User: What chemical problem does a binder face on this archaeal MoaD/ThiS family protein? The design is a helical minibinder of 74 residues.

Target sequence: MELSIKIRAETEQEMRLRVADDVTYEQVLEELGINREEVLVLRNGVSVPDDEHVAEKGALNAEITIIRIVSRG

Starting binder sequence: QNKIEILIDIIKTVIKLISSGQLSKRKIRLVGEQWKLWYEKIMRESEFYSEKDLKEFKELYNELMNLVRRKLAQ

A model of the two together, with the target as the first chain:
Amino acid sequence: MELSIKIRAETEQEMRLRVADDVTYEQVLEELGINREEVLVLRNGVSVPDDEHVAEKGALNAEITIIRIVSRG
Amino acid sequence: QNKIEILIDIIKTVIKLISSGQLSKRKIRLVGEQWKLWYEKIMRESEFYSEKDLKEFKELYNELMNLVRRKLAQ
């Protein structure tokens, strides 16, 4: 499946990422090299559990927002 | 989209997440520390932002910090 990812801090970064159909949110963070303790992960404006599969909320047009709560600046 | 507009949008979301109990106390503390730094940075650059955006940012920042303080005291 293809994900649309928005990474938000002082600046905003957008990207697309191709992942397995059974991917979890923590696996997405791992692929991006992001420490899960430094971010908030949202799907449709709502916080999601690390171990939930992305496809559980639908595989089409999956838009994920990652908000950094620790900035390395 | 400039820096203050991005931070205004993010802070509204973070306030909602903290209010709804979606963040651990550890992450709430990190939010408080990070937003204090961002607030200070924005205020040092205040001449680059509209008075409307600065007013809104200050109000949201005060709301966030009050919320963080309350949650950490529980």
């Amino acid at each position: 499946m293809e994900l649309s990812i928005k990474i938000r801090a002082e600046t905003e970064q957008e990207m697309r990422l191709r992942v397995a159909d059974d991917v979890t949110y923590e696996q997405v963070l791992e692929e991006l090299g992001i420490n899960r303790e430094e971010v908030l992960v949202l799907r449709n404006g709502v916080s999601v559990p690390d171990d939930e599969h992305v496809a559980e909320k639908g595989a089409l047009n999956a838009e994920i927002t990652i908000i950094r709560i620790v900035s390395r600046g | 989209q400039n820096k203050i507009e991005i931070l205004i949008d993010i802070i509204k979301t973070v306030i909602k997440l903290i209010s709804s109990g979606q963040l651990s106390k550890r992450k709430i503390r990190l939010v408080g520390e990070q937003w204090k730094l961002w607030y200070e940075k924005i205020m040092r650059e205040s001449e680059f932002y509209s008075e409307k955006d600065l007013k809104e940012f200050k109000e949201l920042y005060n709301e966030l910090m009050n919320l963080v303080r309350r949650k950490l005291a529980q």

Reply: It has to cover greasy side chains while accommodating the charges around them. The target offers nonpolar L40, L42, I67, I69 and V70, alongside basic R8, acidic E10, E12 and E37, and exposed backbone groups that can form hydrogen bonds. The starting binder meets this surface with its first two helices and the loop between them. All the structures and outcomes here are computed, and none is measured.

User: What happens with R26→N, in the binder's second helix?

Reply: The mutation is predicted to be neutral. Binder R26 forms a salt bridge with target E37, whereas the shorter, uncharged asparagine only grazes it. Elsewhere, binder L7 gains contact with target E10. The bridge seems to add little, as is common for ion pairs exposed to water. The starting design remains the incumbent, the best so far and the basis for the next variant.

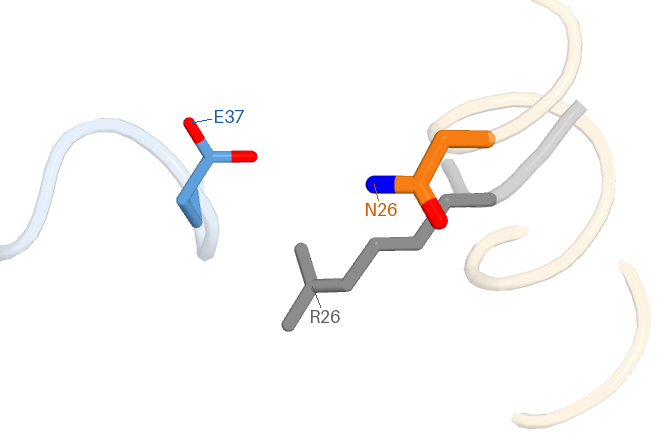
R26→N beside target E37, with the old side chain in gray, the new one in orange and target residues in blue. Here and below, any dashes link polar atoms that lie close in one sampled model; the text goes by what most predictions agree on, which may be fewer bonds.

User: And D9→H, in the first helix?

Reply: Computed binding goes down, so D9 stays. The aspartate pairs with R8 on a target strand, while the histidine variant cannot be placed on the target with confidence. Histidine is bulkier and mostly uncharged, so it probably cannot replace a carboxylate opposite arginine.

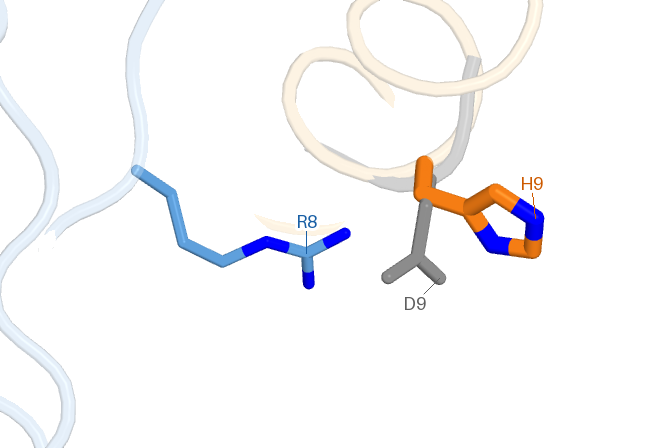
D9→H shown with target R8.

User: What does Q1→R do at the binder's N-terminus?

Reply: It leaves predicted affinity about the same. Q1 only brushes target R8 and E12. Arginine forms a salt bridge with E12 but also brings its positive charge near R8. Attraction and repulsion may cancel, or the chain end may be too mobile to matter. The incumbent keeps Q1.

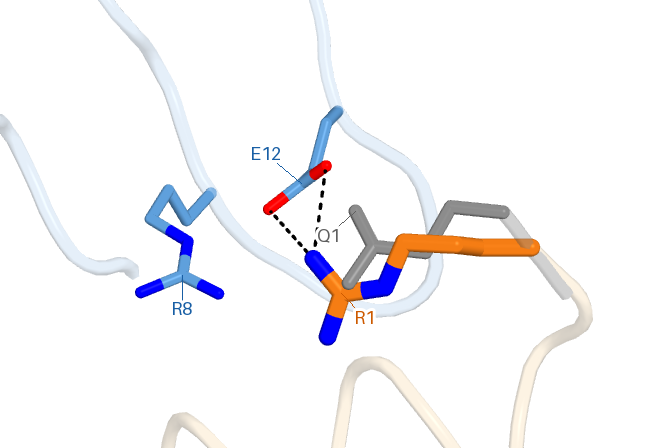
Q1→R with target R8 and E12.

User: How does I6→D fare in the first helix?

Reply: It underperforms in silico and is dropped. Binder I6 rests against target E10, T11 and E12, and with aspartate there is no reliable bound arrangement. The likely trouble is that a nonpolar surface is lost and a negative charge arrives between glutamates. Even a charged stretch has methylene and methyl groups for a hydrophobic side chain to lean on.

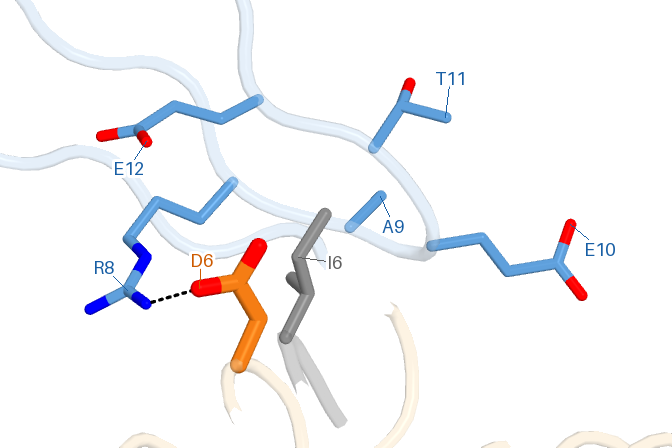
I6→D beside the target stretch from R8 to E12.

User: Back at binder position 26, what about R26→H?

Reply: The variant is level with the incumbent by the score, and R26 is retained. Histidine gives up the salt bridge and makes only glancing contact with target E37. With asparagine behaving the same way, this charge pair looks dispensable.

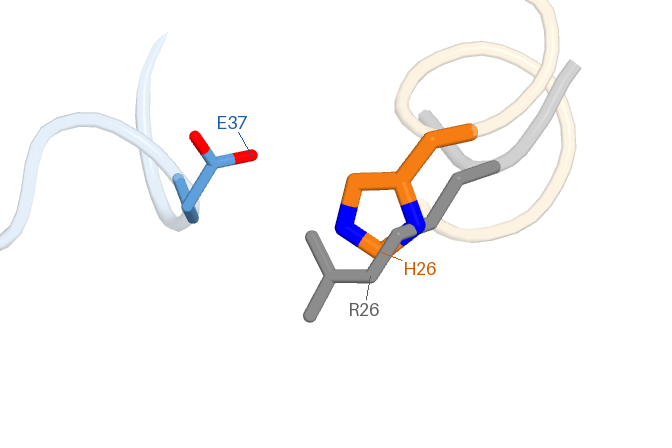
R26→H next to target E37.

User: What about L23→E, in the loop between the first two helices?

Reply: Predicted affinity is lower, and the leucine stays. Binder L23 lies against target L40, a simple hydrophobic pairing, while the glutamate variant has no dependable docking position. A carboxylate there would presumably have to shed water with no positive partner to compensate.

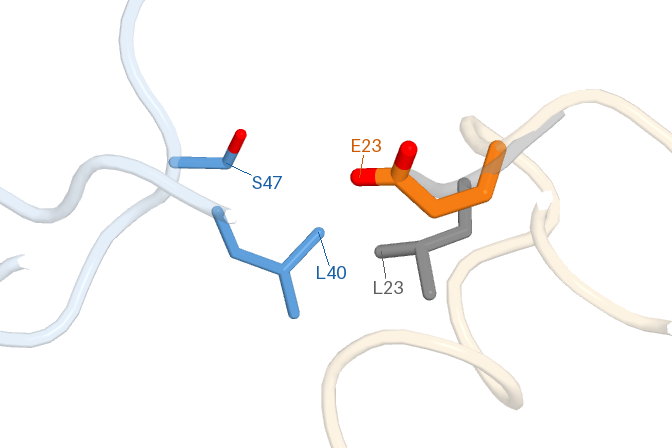
L23→E, with the variant laid onto the earlier design's pose, near target L40 and S47.

User: How does L17→W turn out, further along the first helix?

Reply: It is far inferior by the score and is discarded. Binder L17 meets target L42, but with tryptophan the prediction no longer settles on a complex it can trust. Both residues are hydrophobic, so size and shape are the likely problem: a broad, rigid indole may not fit where leucine does.

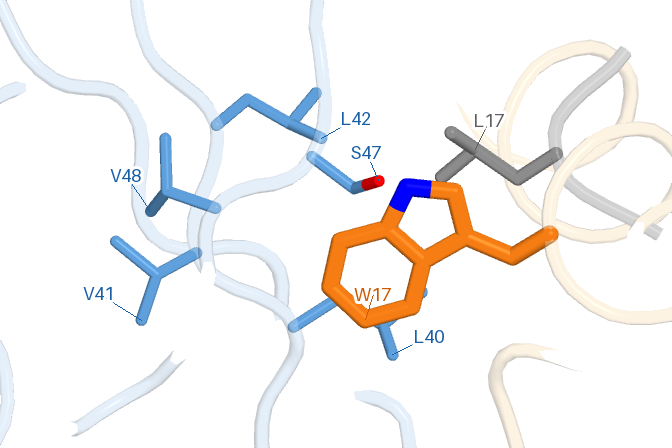
L17→W among target L40, V41, L42, S47 and V48.

User: And I10→R, in the same helix?

Reply: Computed binding falls sharply, so I10 is kept. The isoleucine sits against target R8 and A9, and the arginine variant's placement is uncertain. It plausibly suffers twice, by replacing a compact hydrophobe with a long charged chain and by putting that charge beside the target's own arginine.

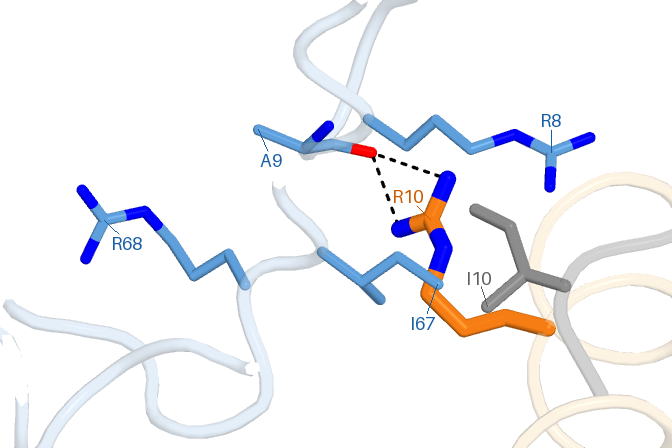
I10→R with target R8, A9, I67 and R68.

User: What is the result of Q34→I, in the second helix?

Reply: This mutation is predicted to be deleterious and is not adopted. Binder Q34 lies along target I69, V70 and S71 and hydrogen bonds to the S71 backbone. The isoleucine variant yields no convincing complex. Its side chain cannot make that bond and branches close to the helix, so it probably lacks both the polar tip and the reach this loop favors.

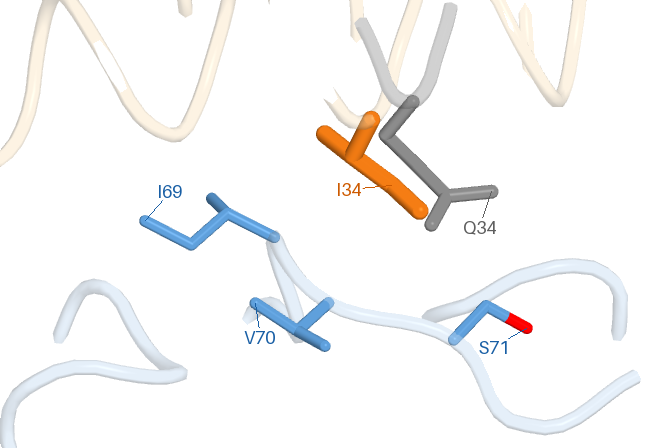
Q34→I alongside target I69, V70 and S71.

User: What happens with D9→R?

Reply: Predicted affinity drops, and the incumbent stands. In place of the salt bridge from binder D9 to target R8, one arginine would face another, and the binding mode becomes unclear. Since histidine also underperforms here, the shared cause is probably the loss of the acid, with or without added repulsion.

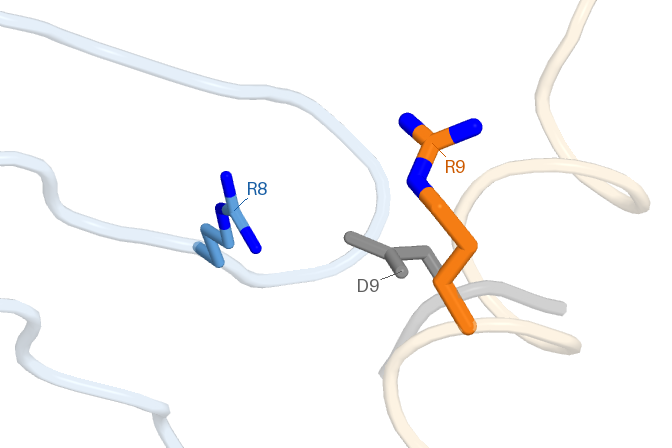
D9→R opposite target R8.

User: What about E56→R, in the third helix?

Reply: It outperforms the incumbent in silico and takes its place. Neither glutamate nor arginine at binder position 56 has a lasting contact with the target, and the only interface change is that binder W38 loses contact with target E10. The contacts do not explain the gain. An effect on overall charge or on the binder's fold is possible, but that is conjecture.

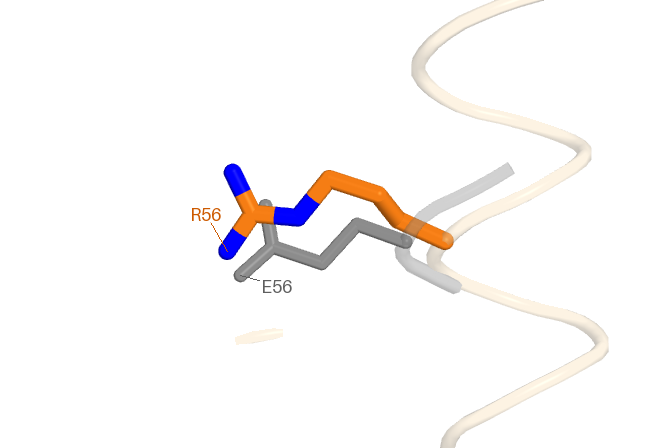
E56→R, with no target residue close enough to be drawn.

User: With R56 in place, what does I6→L do?

Reply: Computed binding goes up by a large margin, and L6 joins R56 in the incumbent. Just before the mutation, binder I6 touches target E10 and T11, whereas leucine touches T11 and E12. That small shift hardly accounts for so large a gain. Leucine branches farther from the backbone and favors helices more than isoleucine does, so it may sit more comfortably. Taken with the aspartate result, this suggests a position that prefers a hydrophobe and is sensitive to its shape.

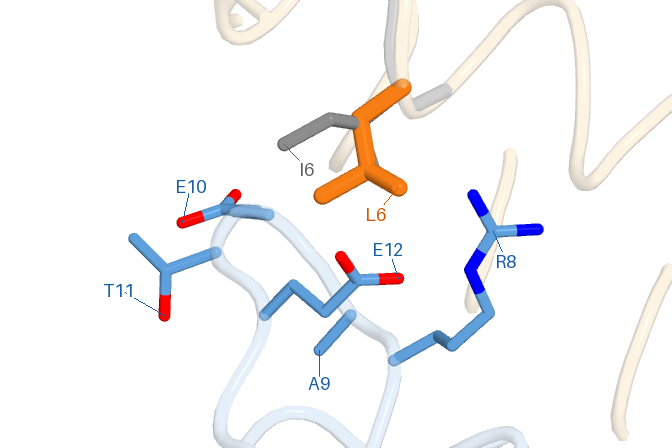
I6→L against target R8, A9, E10, T11 and E12.

User: How does K41→S fare in the second helix?

Reply: The mutation is predicted to be beneficial, and S41 is carried forward with L6 and R56. Binder K41 forms a salt bridge with target E10, while serine has no consistent partner on the target. Nearby, binder Q34 regains its contact and backbone hydrogen bond with target S71, and binder W38 reaches target A9. Binder W35 loses its contact and backbone hydrogen bond with target I69. Removing the long lysine may let the helix settle in a way that is worth more than the ion pair.

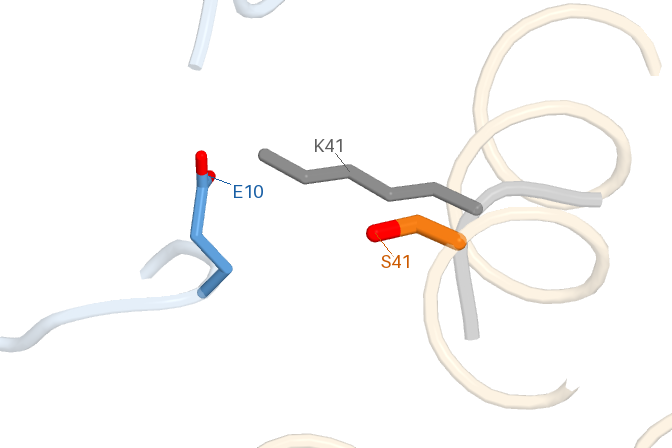
K41→S near target E10.

User: And K27→R, earlier in that helix?

Reply: The variant is inferior by the score, so lysine stays. Binder K27 hydrogen bonds to the backbone of target R36 and V39 and lies against E37 and I69. Arginine keeps those bonds and the I69 contact and forms a salt bridge with E37, but binder W38 loses contact with target S71. The larger guanidinium may nudge the helix out of position, though the contacts leave the cause uncertain.

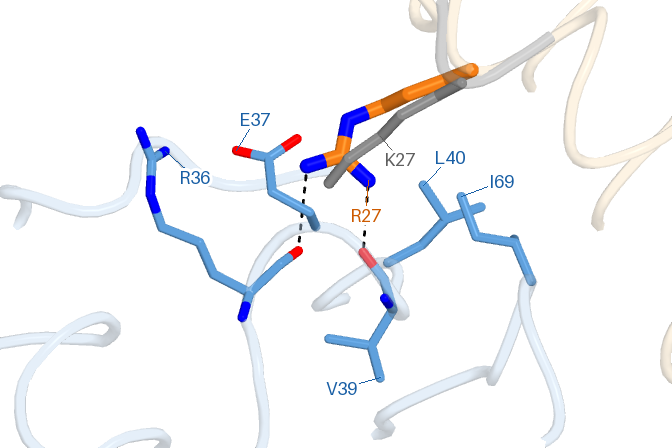
K27→R with target R36, E37, V39, L40 and I69.

User: What comes of W38→N, also in the second helix?

Reply: Predicted affinity is lower, and the incumbent keeps tryptophan. Binder W38 spans target A9, E10 and S71 and hydrogen bonds to E10. Asparagine retains only a faint contact with E10. Binder K3 gains a salt bridge to that glutamate, but this apparently cannot make up for an indole broad enough to link two target loops.

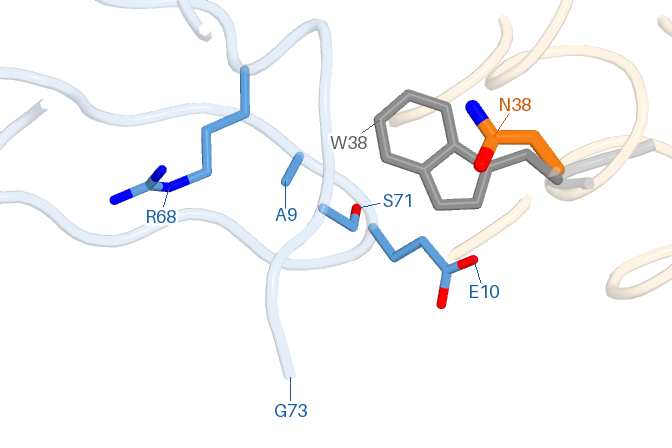
W38→N with target A9, E10, R68, S71 and G73.

User: What about K3→N, near the start of the first helix?

Reply: It underperforms heavily in silico and is set aside. Binder K3 lies against target E10, which asparagine scarcely reaches. Binder L6 also loses the contact it has with E10 in the incumbent, and binder Q34 loses its contact and hydrogen bond with target S71, although binder W35 recovers a hydrogen bond to the backbone of target I69. Lysine's length, perhaps helped by its charge, seems to hold this end of the interface in register.

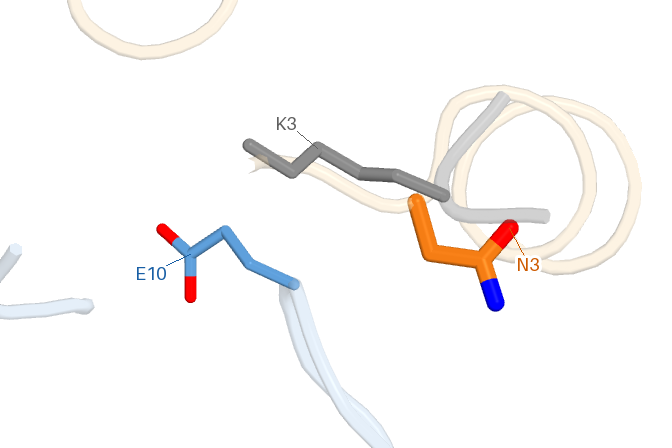
K3→N beside target E10.

User: And Q22→H, in the loop after the first helix?

Reply: Computed binding is essentially unchanged, so Q22 remains. The glutamine touches target S47 and hydrogen bonds to its backbone, whereas histidine makes no persistent contact. Binder W38 also loses its hydrogen bond to target E10. Neither bond appears essential, perhaps because water can readily replace it.

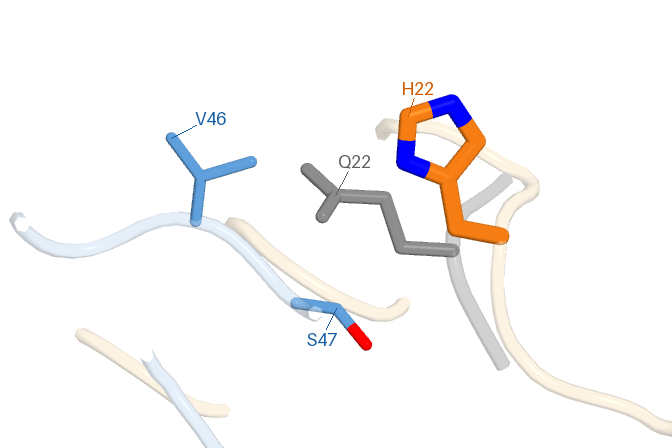
Q22→H near target V46 and S47.

User: Which design is best overall?

Reply: The one carrying I6→L, K41→S and E56→R. It is far superior to the start by the score, and its interface is predicted with confidence.

Final binder sequence: QNKIELLIDIIKTVIKLISSGQLSKRKIRLVGEQWKLWYESIMRESEFYSEKDLKRFKELYNELMNLVRRKLAQ

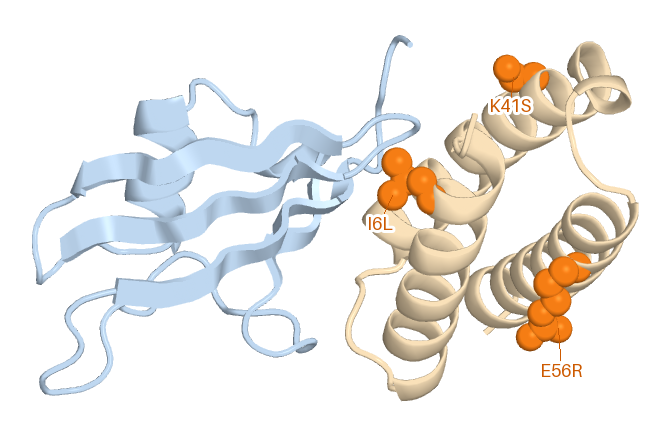
The whole final complex, with the target in pale blue, the binder in pale orange and the side chains that differ from the start as orange spheres.

User: So what does this target want from a binder?

Reply: The predictions favor well-fitted aliphatic side chains at the center: binder L6 against target E10 to E12, I10 against R8, A9 and I67, L17 against L42, and L23 against L40. Binder T13, L30 and V31 extend the cover over target I67, I69 and V70, though no variant probes them.

Around these, the predictions favor an acid at binder position 9 facing target R8, lysine at 3 along E10, lysine at 27 reaching the backbone of R36 and V39, glutamine at 34 bonding to the S71 backbone, and tryptophan at 38 spanning A9, E10 and S71. Serine is preferred to lysine at 41, and arginine to glutamate at 56 for reasons the contacts do not reveal. Binder positions 1, 22 and 26 tolerate the substitutions tried.

The predictions argue against charges at binder positions 6, 10 and 23, great bulk at 17, losing the acid at 9 or the amide at 34, and shortening 3 or 38. They also caution against choosing a residue for its salt bridge alone, since fit appears to count for more on this surface.